User: Which surface does this 70-residue minibinder cover on its target, the outer membrane lipoprotein BamD-like domain-containing protein from Cupriavidus?

Target: MLQNTVATLQKQQKDYYADLDARLKKFEPQHASVEDRQGTSQPGEKPEYDAALKHFQAGDFKSAGNAFSSFIKKYPQSPYLPLAQYWLGNSLYAQRDYKGSTWVLHKMIDANPRHPKVPDAMIAVANNQLESGQKAAGRETLEQVVAKYPGTEGARAADNRLKTLK

Starting binder: MKIKKKFKKFFKKNKEDLDEEKRKLLKKVIKKYLDGDLDEAIKAFAKLLNGISPPIALGILPDFERVVKS

Model: It covers a mostly helical surface, with an aromatic patch around target F56, F61, Y86, W87 and Y93, and charges at target R96, D120 and E131. All structures and binding outcomes here are computed, not measured.

User: Binder S53 hydrogen-bonds to target D120, G59 grazes target Y93 and N127, and P62 rests against target E131. Would S53E+G59W+P62R be a stronger or weaker candidate?

Model: Much weaker, by prediction, with no reliable pose. Glutamate may repel target D120, though its effect isn't isolated.

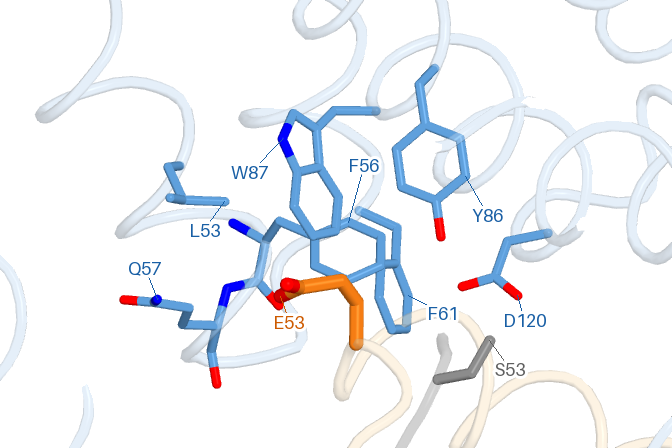
S53E is overlaid on the parent's pose, with the old side chain gray, the new one orange, and target residues including Y86, W87 and D120 blue. The close-ups each come from a single predicted structure, whose polar contacts are dashed; only those that persist from model to model count as bonds in the text.

User: What does K13D+Y33R+G59W do to binding? Binder K13 and Y33 have no lasting target contacts.

Model: It greatly weakens predicted binding, leaving no dependable pose. The contacts don't explain why.

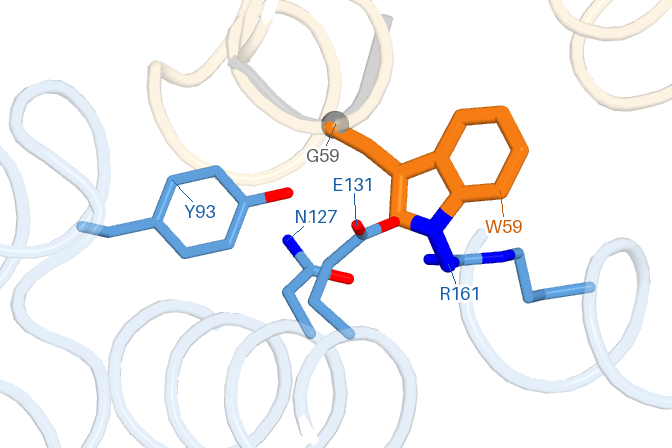
G59W is shown with target Y93, N127, E131 and R161.

User: Binder E16 lies against target T164, and D17 brushes target A157, N160 and R161. Does E16D+D17N+S53V push affinity up or down?

Model: Far down, as modelled, and placement becomes uncertain. Valine lacks the hydroxyl that bonds to target D120, which may contribute.

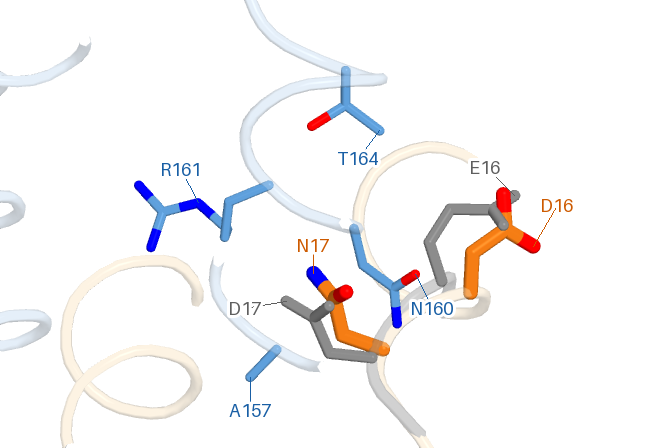
E16D+D17N is overlaid on the parent's pose near target A157, N160, R161 and T164.

User: Would N50Q+L58F+R66H leave binding unaffected?

Model: Binder N50 hydrogen-bonds to the target's Q57 backbone, L58 nestles among target F56, F61, N90 and Y93, and R66 pairs with target E131. Predicted binding drops sharply, without a settled pose. Phenylalanine may crowd the leucine's site, while both polar links could suffer.

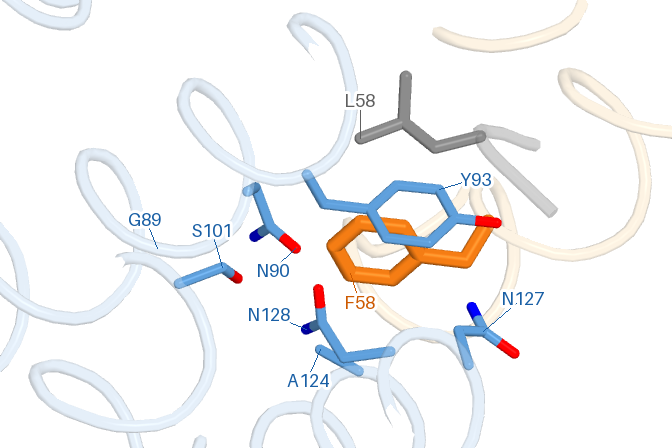
L58F is overlaid on the parent's pose near target N90, Y93 and N127.

User: Binder D39 has no steady partner, unlike S53. Describe the consequence of D17M+D39L+S53K.

Model: Decline, and a large predicted one. No clear pose emerges. Lysine complements target D120 in charge but may be too long to replace serine's hydrogen bond.

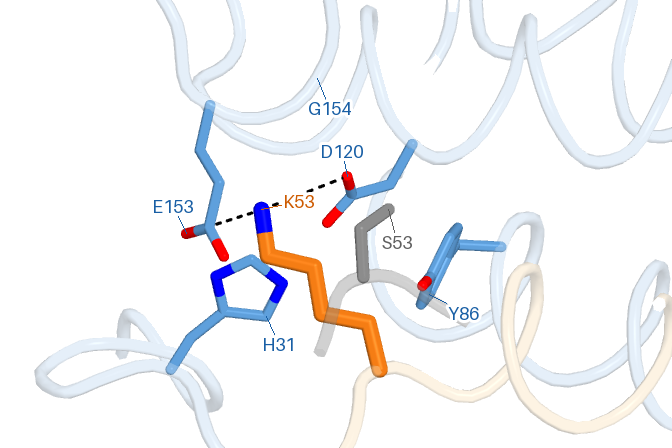
S53K is shown with target Y86, D120 and E153.

User: Binder L61 grazes target F61, P62 meets target E131, and E65 forms a salt bridge with target R96. Does L61I+P62V+E65L make a weaker binder?

Model: Yes, far weaker in the prediction, and differently posed. Binder I61 has no steady contact, V62 meets target F61 and A94, and L65 skims target F61. Losing the salt bridge may help dislodge the binder.

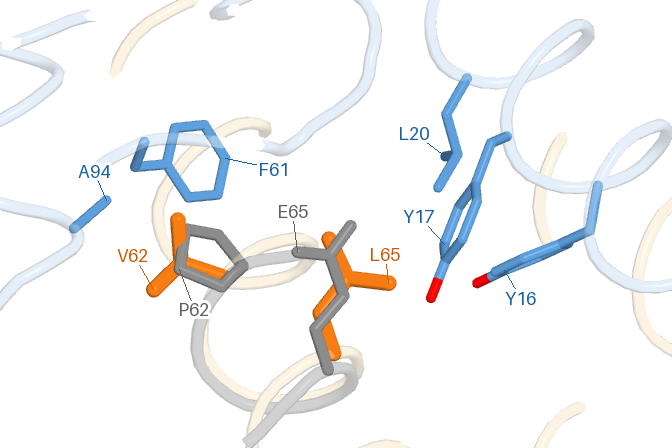
P62V+E65L is shown near target F61 and A94, with the parent overlaid on the new pose.

User: Binder P55 sits against target D120, I123 and A124, its backbone hydrogen-bonded to target N127. Is S53F+P55K+R66W a stronger or weaker candidate?

Model: Much weaker, it is predicted, with no convincing placement. The mutations probably disturb proline's compact fit and remove polar links to target D120 and E131.

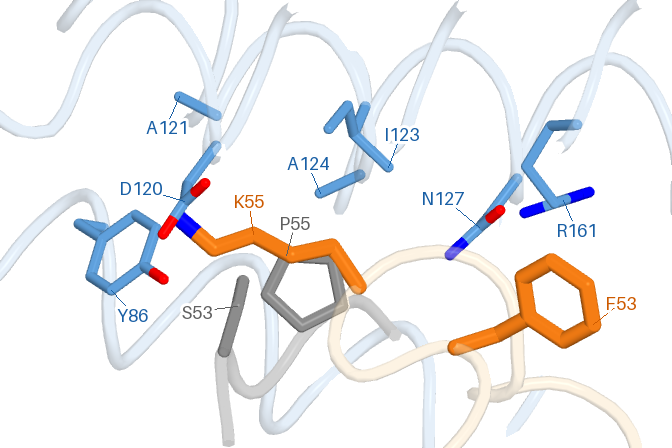
P55K+S53F is overlaid on the parent's pose near target D120, I123, A124 and N127.

User: Binder L49 presses against target F56 and F61. What does D17S+L49K+E65K do?

Model: It severely weakens computed binding, and the pose is unresolved. Plausibly, one lysine suits the aromatic patch poorly while the other repels target R96.

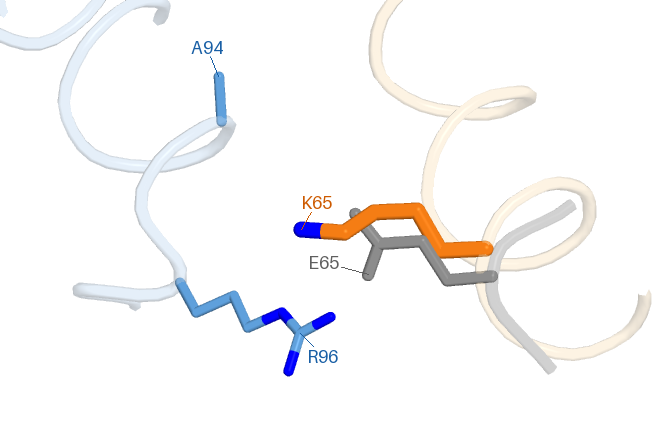
E65K is overlaid on the parent's pose beside target A94 and R96.

User: Binder I56 contacts target A157, and N50 bonds to target Q57. Does D39K+N50A+I56V move affinity up or down?

Model: Well down, by prediction. Binder K39 and A50 make no lasting contacts, and V56 hardly reaches target A157. The pose shifts, pairing binder D17 with target R161 and bringing P55 against target Y86, but apparently that cannot repay the lost hydrogen bond and packing.

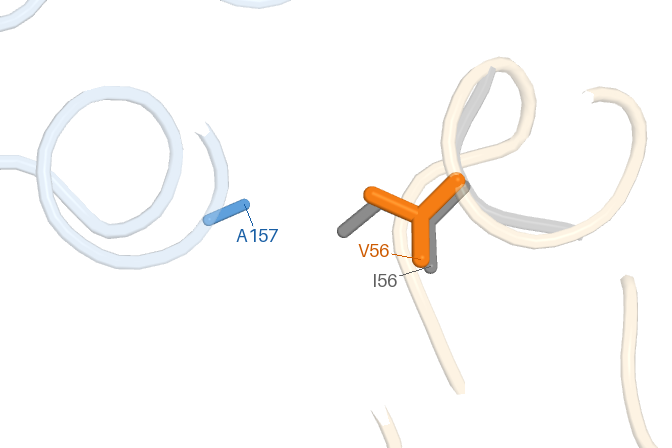
I56V is shown with target A157.

User: Binder I42 has no steady contact, D17 only light ones, and P62 meets target E131. Would D17N+I42K+P62R leave binding unaffected?

Model: No, predicted binding rises greatly, and this mutant becomes the parent sequence. Binder N17 lies against target A157 and hydrogen-bonds to N160, while K42 finds no partner. Binder R62 hydrogen-bonds to target Y98 and the backbones of Y93 and A94, and also contacts target E131 and the like-charged R96. Binder L58 gains target A94.

The new hydrogen bonds probably outweigh any repulsion. D17N and P62R each appear in an earlier losing mutant, so their company seems to matter.

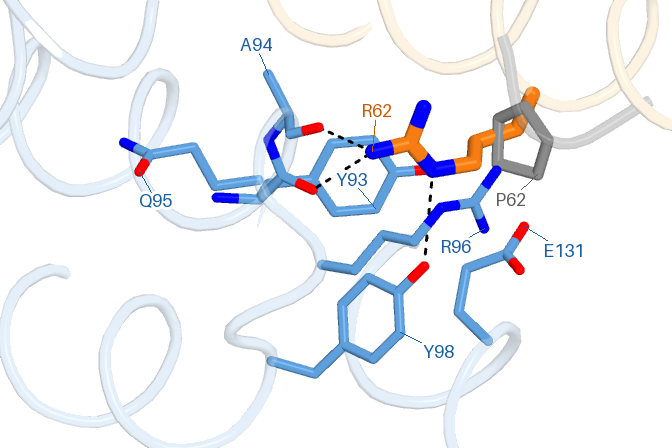
P62R is shown with target Y93, A94, R96, Y98 and E131.

User: Binder P54 touches target F56, Y86 and W87, A44 has no steady partner, and G59 makes only glancing contact. What is the effect of A44L+P54A+G59W?

Model: None to speak of is predicted, so the parent sequence stays. Binder A54 meets target F56 and N90, W59 reaches target N127, L130, E131 and R161, and L44 remains unpartnered. However, binder N17 loses packing with target N160, as does R62 with target Y93 and A94. Gains and losses may cancel.

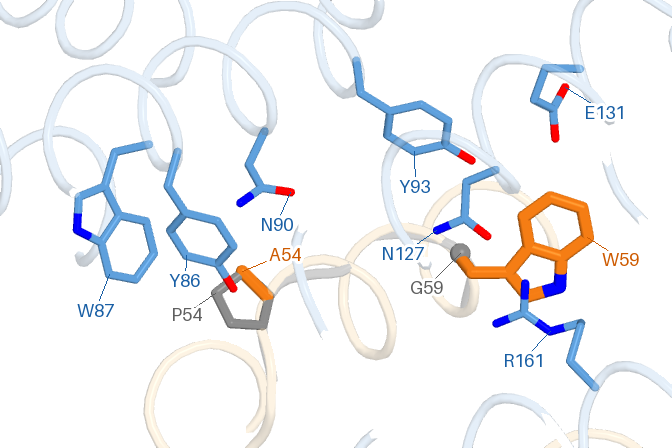
P54A+G59W is shown with target W87, N90, N127, E131 and R161.

User: In this parent sequence, binder K13 rests on target T164 and E16 on target N160. Does K13E+E16K+P55V make a weaker binder?

Model: Yes, much weaker, as modelled. Binder E13 and K16 only skim the target, and N17 loses its packing. Binder V55 keeps proline's neighbours but loses the backbone hydrogen bond to target N127, suggesting that proline helps position the backbone.

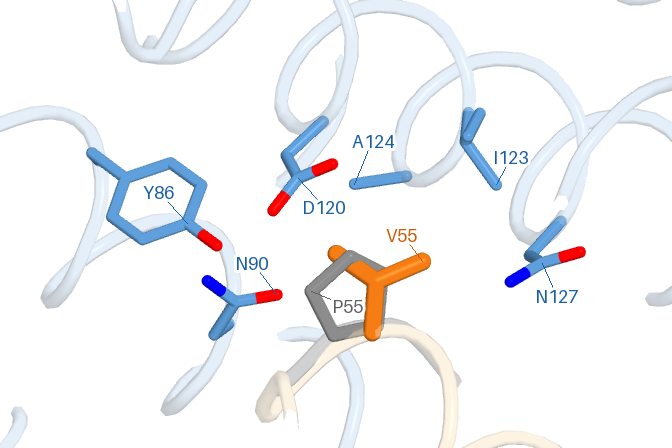
P55V is shown with target D120, I123, A124 and N127.

User: Binder A46 brushes target Q57, with K13 still on target T164 and P54 on the aromatic patch. Would K13D+A46K+P54A be stronger or weaker?

Model: Stronger, the prediction says, and it becomes the parent sequence. Binder D13 only grazes target T164, K46 rests against target A58, and A54 fits against target F56, W87 and N90. Lysine's reach or alanine's fit may help, but P54A also occurs in the neutral mutant, and no mutation earns sole credit.

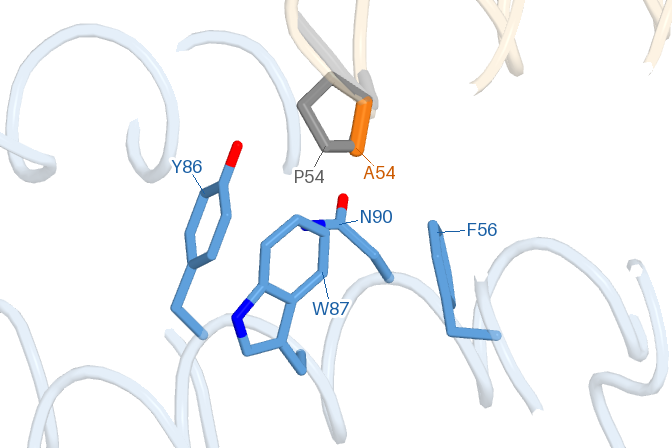
P54A is shown with target F56, Y86, W87 and N90.

User: Binder P55 now also touches target Y86, and R62 keeps its hydrogen bonds. What does D13R+P55N+R62D do?

Model: It sharply weakens expected binding, with no trustworthy pose. Aspartate cannot donate arginine's hydrogen bonds and may repel target E131; losing proline could add to the cost.

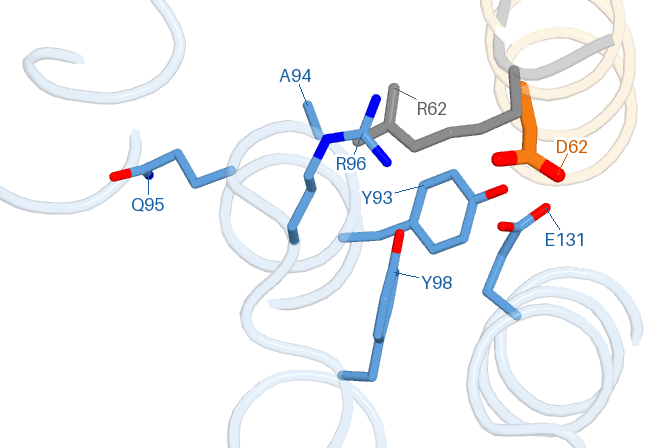
R62D is overlaid on the parent's pose near target Y93, A94, Y98 and E131.

User: Binder L49 and L58 both contact target F56 and F61. Does L49M+P55L+L58Y push affinity up or down?

Model: Steeply down, by computation, and placement is unclear. Larger side chains may overfill these sites despite their hydrophobic character.

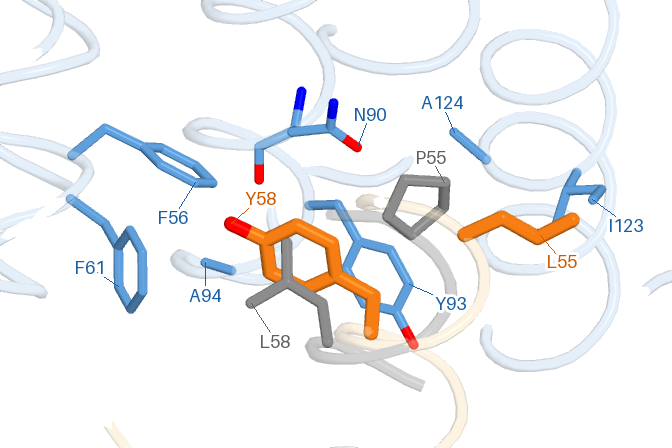
L58Y+P55L is overlaid on the parent's pose near target F56, F61, Y93, I123 and A124.

User: Binder E16 bonds through its backbone to target N160, N50 holds target Q57, and A54 sits on the aromatic patch. Would E16Q+N50H+A54N leave binding unaffected?

Model: No, predicted binding falls heavily, without a credible pose. Asparagine may be too polar for alanine's site, and histidine may miss the bond to target Q57.

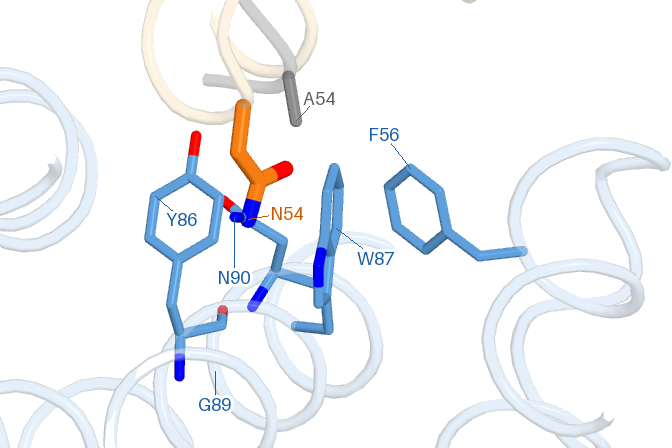
A54N is overlaid on the parent's pose near target F56, Y86, W87 and N90.

User: Which design comes out best overall?

Model: The one carrying K13D+D17N+I42K+A46K+P54A+P62R. It has a confidently modelled interface and is predicted to bind far better than the start.

Final binder: MKIKKKFKKFFKDNKENLDEEKRKLLKKVIKKYLDGDLDEAKKAFKKLLNGISAPIALGILRDFERVVKS

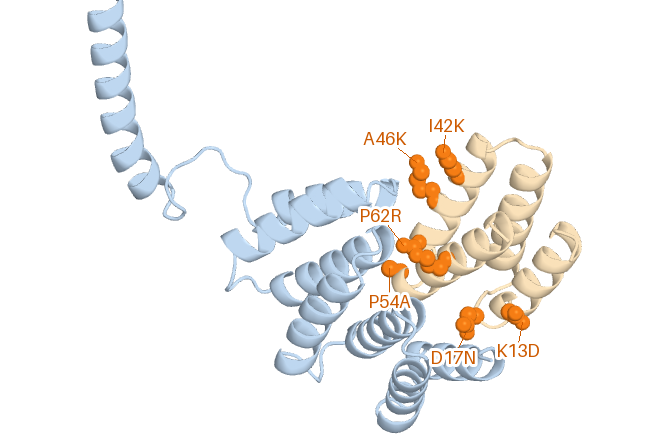
The final complex shows the target pale blue and the binder pale orange, with mutated side chains as orange spheres.

User: What does this target want from a binder?

Model: The predictions favor compact nonpolar residues in the centre: leucines at binder 49 and 58 against target F56 and F61, alanine or proline at 54, and proline at 55 beside target I123 and A124.

Around them, they favor hydrogen bonds from binder N17 to target N160, N50 to target Q57, S53 to target D120, and R62 to target Y93, A94 and Y98. Binder E65 and R66 add salt bridges to target R96 and E131, respectively.

They argue against enlarging binder 55 or 58, putting charge at 49, or giving up those polar links. Because the mutations come in groups, each preference remains an inference.